Minibinder variants against a putative ArsR family transcriptional regulator

The target is a putative ArsR family transcriptional regulator from Mycobacteriales.

Target sequence: MPDIDGVSPDAPAAGAHFDDDNDHNHDQADDAGETGHVDIAEWSTRFDLLSDPHRLEILLLLHRHPGIIVGDIAAQVGRTETAVSQALRVLRHQGWVTSTRVGRSVSYRLDDETVHDLLHWIGAGHNPPS

Starting binder sequence: SPKKDAKKRALIKSVLQKLLALLLKMQRLIRQAKRRLKRKYKRAVAAGGSAEELQRVYGRDLRREKRRIKADIDKEVQAVLAEAAAQ

All structures and binding changes here come from a computational model's assessment of predicted interfaces, and none is measured.

1. The first candidate changes lysine 42 to arginine in helix 1 of the starting binder, which has no reliable placement on the target. In the prediction, the mutation seems not to matter for binding. Arg42 rests against target Phe18, apparently to little effect, and the starting binder remains the parent sequence.

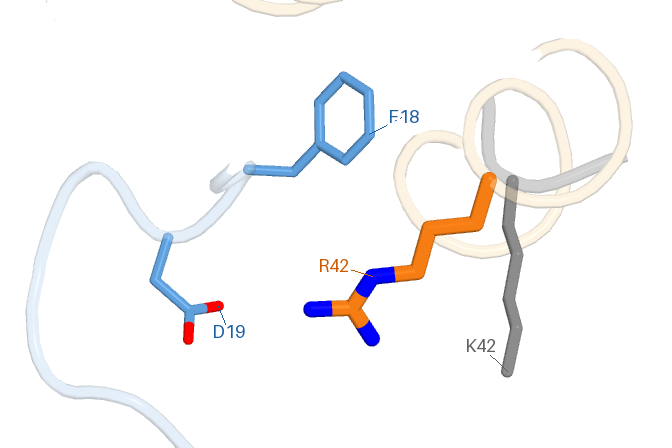
Lysine 42 to arginine near target Phe18 and Asp19, with the old binder overlaid on the new pose, the old side chain gray, the new one orange and target residues blue. Each close-up shows one of several predicted models, with close polar atoms joined by dashes; the text counts only contacts that most of the models share.

2. Helix 2 takes the mutation glutamine 55 to leucine, at a position with no dependable contacts. The binder is expected to bind about as tightly as before. Its placement is still uncertain, and Gln55 stays.

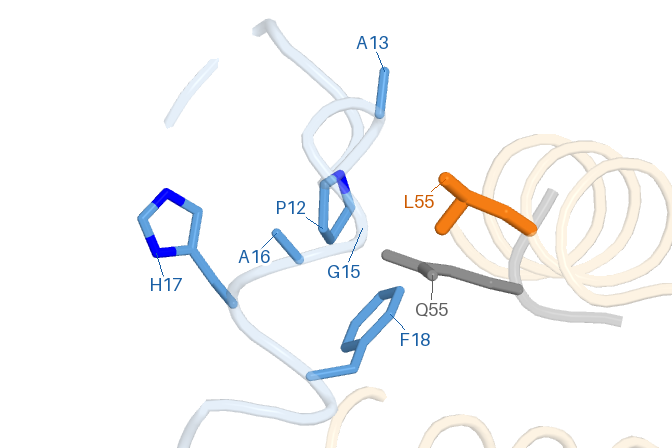
Glutamine 55 to leucine, with target Ala16, His17 and Phe18 among the residues shown.

3. This candidate changes aspartate 74 to leucine in helix 2, again with no contacts established for the old residue. The predicted outcome is a decline in binding. Without a trustworthy pose, the contacts cannot explain the loss, and the mutation is dropped.

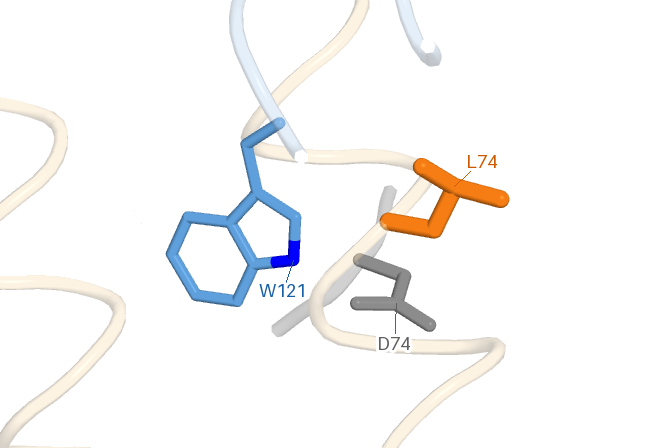
Aspartate 74 to leucine, shown with target Trp121.

4. In helix 1, the mutation is leucine 19 to methionine, and the leucine's partners are uncertain. We would expect weaker binding than the parent sequence's. Met19 cannot be placed reliably either, so the cause is unresolved and Leu19 stays.

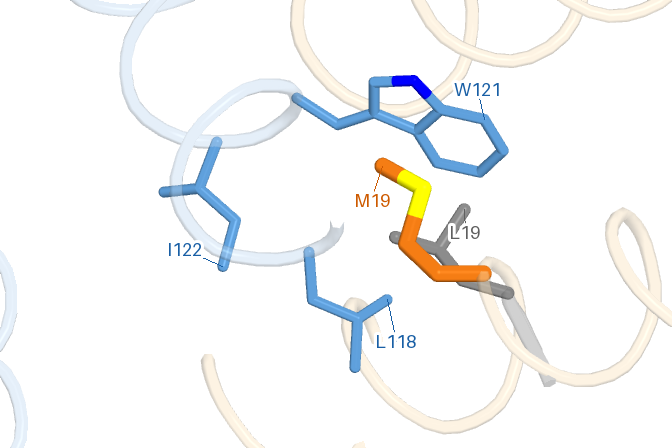
Leucine 19 to methionine, shown with target Leu118, Trp121 and Ile122.

5. The next mutation is leucine 16 to phenylalanine, at another helix 1 position without established contacts. It seems to help predicted binding. Phe16 settles against target Phe47, Leu50, Leu56, Leu118 and Ile122. The larger ring probably fills this hydrophobic pocket well enough to anchor the helix. This candidate becomes the parent sequence.

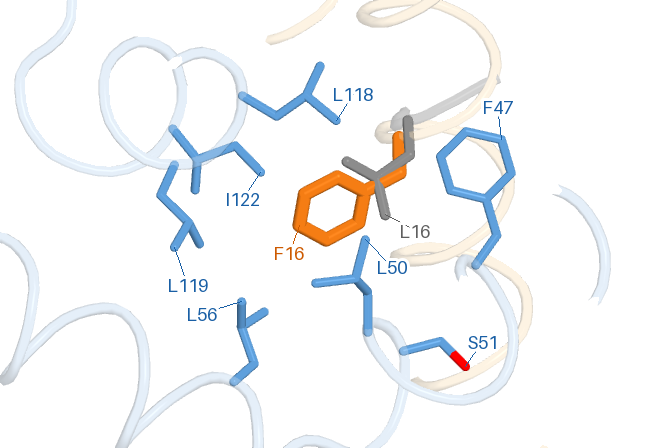
Leucine 16 to phenylalanine among target Phe47, Leu50, Leu56, Leu118 and Ile122.

6. Changing lysine 34 to glutamine replaces a helix 1 residue that lies against target Asp20 and forms a salt bridge with it. The binder is expected to hold on about as tightly. The pose shifts, and Gln34 finds no lasting partner, which suggests that this bridge to a target loop is worth little. Lys34 is retained.

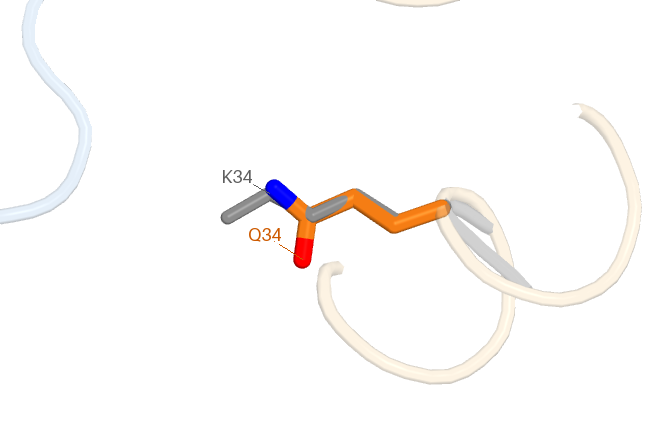
Lysine 34 to glutamine, with the old binder overlaid on the new pose and no target residue close enough to draw.

7. This candidate changes leucine 20 to phenylalanine in helix 1, where the leucine contacts target Trp43 and Phe47. The computed outcome is a large improvement in binding. Phe20 keeps both partners and adds target Thr114. As the binder repositions, its Met26 meets target Trp121 and its Arg9 leaves target Asp52. A broad ring likely covers the two target aromatics better than leucine does. The mutation joins Phe16 in the parent sequence.

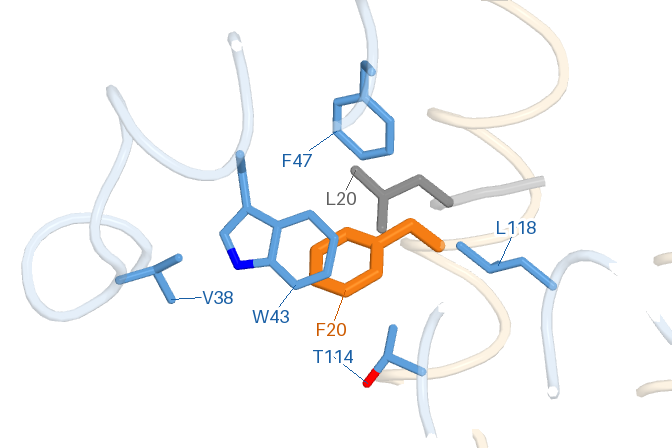
Leucine 20 to phenylalanine, shown with target Val38, Trp43, Phe47, Thr114 and Leu118.

8. Arginine 63 to glutamine alters a helix 2 residue with no persistent target contact. We would expect binding on par with the parent sequence's. Gln63 also lacks a partner. The pose moves and binder Lys66 loses its salt bridge to target Asp20, another sign that pairing with this aspartate is dispensable. The mutation is not kept.

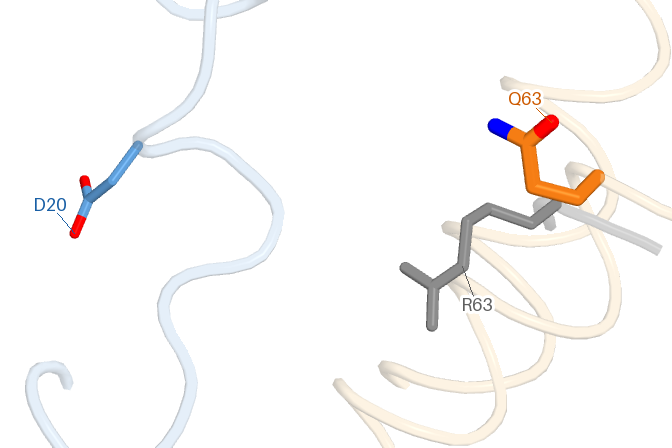
Arginine 63 to glutamine, shown with target Asp20.

9. Lysine 42 to alanine shortens a helix 1 side chain that now rests on target Phe18. The predicted change in binding is essentially none. Ala42 only grazes that ring. Binder Lys34 gains contact with target Asp20, while binder Tyr58 leaves target Asp19 and binder Lys66 loses its bridge to target Asp20. With arginine also neutral earlier, position 42 appears tolerant. Lys42 stays.

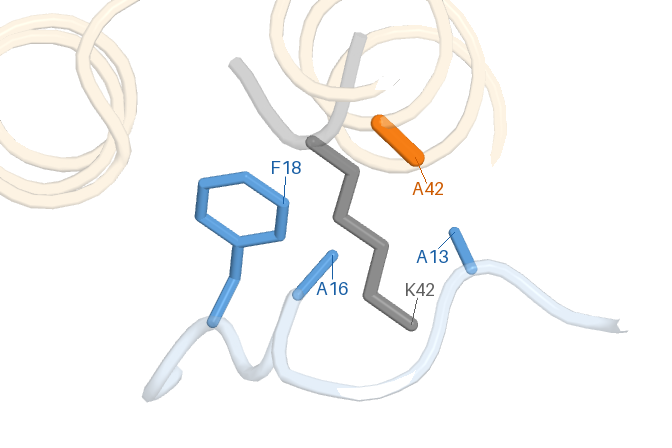
Lysine 42 to alanine, shown with target Ala13, Ala16 and Phe18.

10. In helix 2, isoleucine 73 to arginine replaces a residue lying against target Trp121. The mutation seems to hurt modelled binding. Arg73 still reaches the tryptophan, but the pose shifts and binder Leu22 and Met26 both lose it. Binder Tyr58 also loses its hydrogen bond to the backbone of target Phe18. A long, charged side chain probably disturbs the nonpolar packing around the indole ring, and the candidate is set aside.

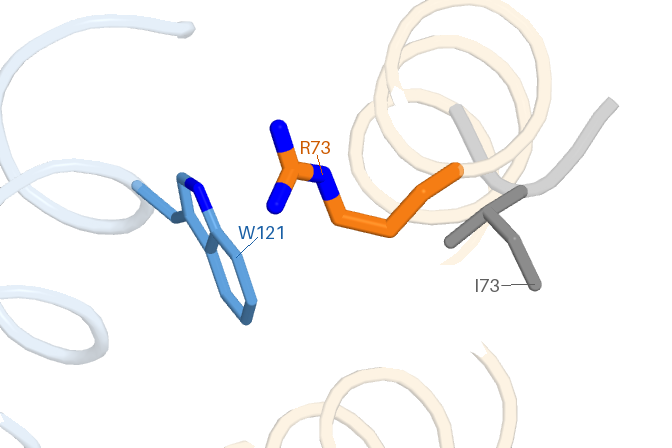
Isoleucine 73 to arginine beside target Trp121.

11. Valine 45 to alanine trims a helix 1 residue that only brushes target Phe18. The binder is expected to bind about as tightly as the parent sequence, which stays in place. In a shifted pose, Ala45 lightly touches target Ala16. Binder Arg9 and Lys34 gain target Asp52 and Asp20, respectively. Meanwhile binder Met26 leaves target Trp121, and target Phe18 loses its packing with binder Lys42 and its hydrogen bond with binder Tyr58. The gains and losses may offset each other.

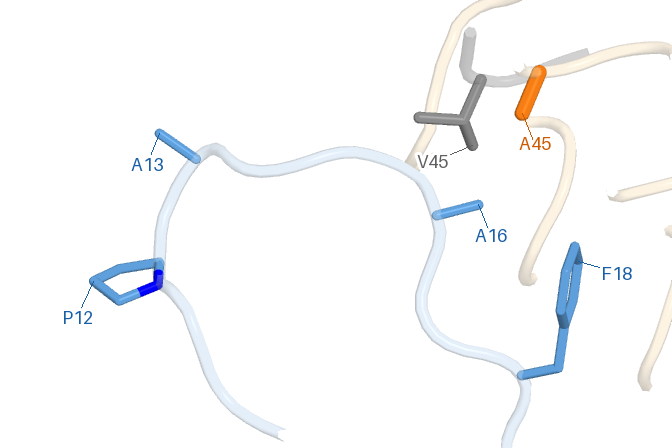
Valine 45 to alanine, shown with target Pro12, Ala13, Ala16 and Phe18.

12. This candidate changes isoleucine 73 to valine, at the helix 2 contact with target Trp121. The predicted outcome is no appreciable change in binding. Val73 keeps that contact through a shift in pose. Set beside arginine, this suggests that nonpolar character matters more here than exact size. Ile73 is retained.

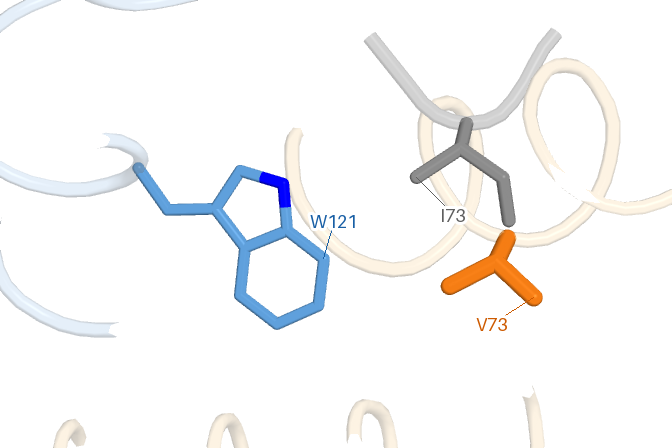
Isoleucine 73 to valine beside target Trp121.

13. Arginine 31 to lysine alters a helix 1 residue in marginal contact with target Asp27 and Asp30. We would expect binding to roughly match the parent sequence's. The pose shifts, and Lys31 just reaches target Gly33. Binder Arg9 meets target Asp52, binder Lys34 bridges to target Asp27, and binder Lys66 loses its bridge to target Asp20. These charge pairs look interchangeable, and the mutation is not carried forward.

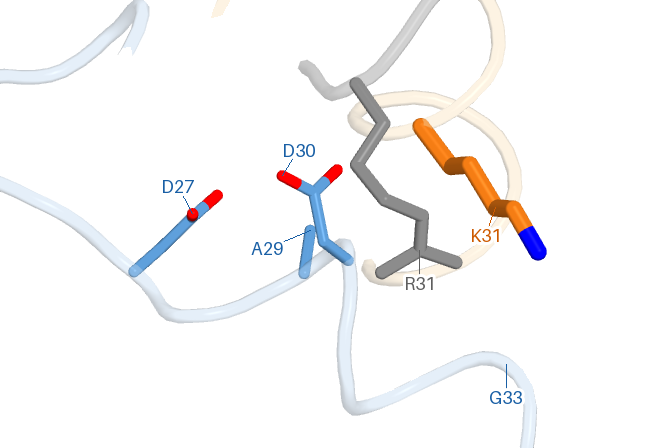
Arginine 31 to lysine, shown with target Asp27, Ala29, Asp30 and Gly33.

14. Phenylalanine 20 to valine replaces the helix 1 ring that contacts target Trp43, Phe47 and Thr114. The computed change in binding is a large decrease. Val20 touches target Trp43, Phe47 and Leu118 in a shifted pose. Binder Met26 leaves target Trp121, binder Lys38 leaves target Phe18, and binder Gln55 loses a hydrogen bond to the backbone of target His17. Both leucine and valine trail phenylalanine, so the site likely rewards aromatic bulk. Phe20 stays.

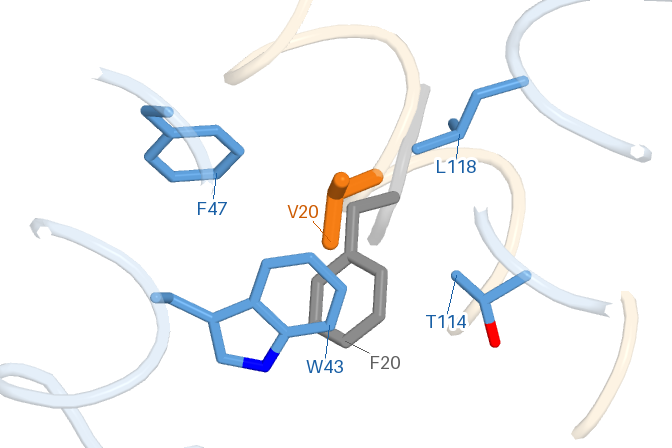
Phenylalanine 20 to valine, shown with target Trp43, Phe47, Thr114 and Leu118.

15. Methionine 26 to glutamine changes a helix 1 residue that sits against target Trp121. The mutation seems to help binding in the model. Gln26 only skims the tryptophan, and as the pose adjusts, binder Arg9 gains target Asp52 while binder Lys66 loses its bridge to target Asp20. The contacts do not clearly explain the gain, though a polar residue may suit the rim of this patch. This candidate becomes the parent sequence.

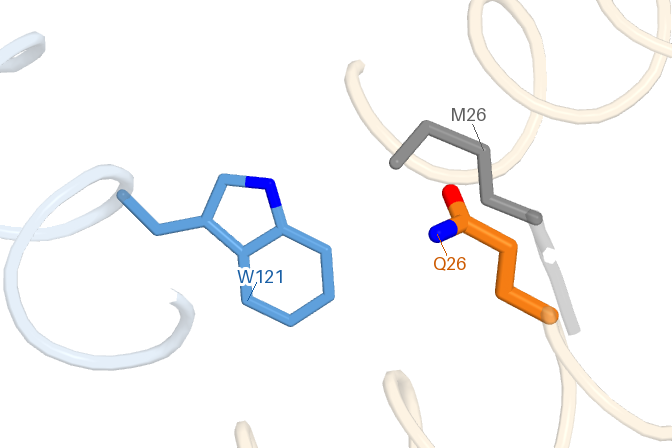
Methionine 26 to glutamine beside target Trp121.

16. Isoleucine 12 to glutamate replaces a helix 1 residue nestled against target Ser51, Pro53 and Leu56. The binder is expected to bind far less tightly, and it no longer has a reliable placement. Glutamate probably puts a charge on a largely nonpolar surface, where nearby target Asp52 may also repel it. Ile12 is retained.

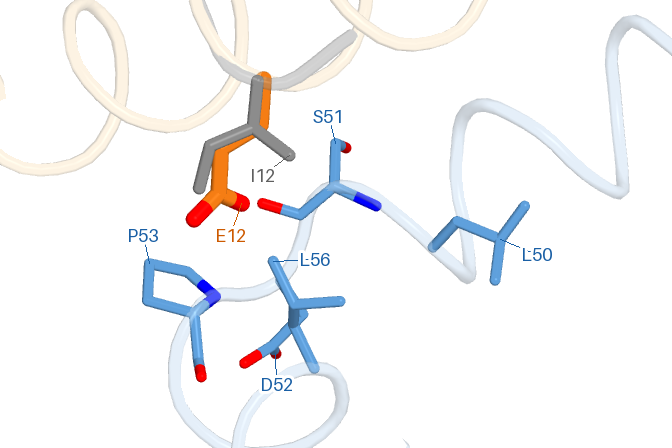
Isoleucine 12 to glutamate, with the variant overlaid on the earlier pose near target Ser51, Asp52, Pro53 and Leu56.

The best design is candidate 15, which carries leucine 16 to phenylalanine, leucine 20 to phenylalanine and methionine 26 to glutamine. Its predicted binding is far better than the starting binder's, and its interface is modelled with confidence.

Final binder sequence: SPKKDAKKRALIKSVFQKLFALLLKQQRLIRQAKRRLKRKYKRAVAAGGSAEELQRVYGRDLRREKRRIKADIDKEVQAVLAEAAAQ

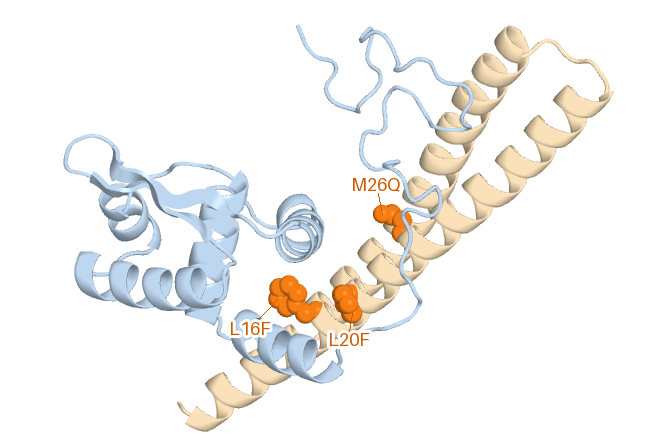
The whole final complex, with the target pale blue, the binder pale orange and the side chains that differ from the start as orange spheres.

The predictions favor a hydrophobic face on binder helix 1, laid against the target's helices. Position 12 suits a nonpolar residue such as isoleucine beside target Pro53 and Leu56. Position 16 prefers phenylalanine in the pocket lined by target Phe47, Leu50 and Ile122, and position 20 prefers phenylalanine against target Trp43 and Phe47. Binder Leu19, Leu22, Leu23, Ile73 and Val77 surround target Trp121. Valine also serves at 73, and glutamine is favored over methionine at 26.

Farther out, binder Lys38, Tyr41, Lys42 and Tyr58 gather around target Phe18, and binder Lys13 and Lys66 form salt bridges with target Asp48 and Asp23, respectively. Of these binder residues, only Lys42 is tested directly. The mutations tried at binder positions 31, 34, 42, 45, 55 and 63 leave predicted binding about the same, so the periphery appears to offer little gain. The predictions argue against glutamate at 12, a small side chain at 20 and arginine at 73. They also disfavor methionine at 19 and leucine at 74, though both are assessed only without a reliable pose.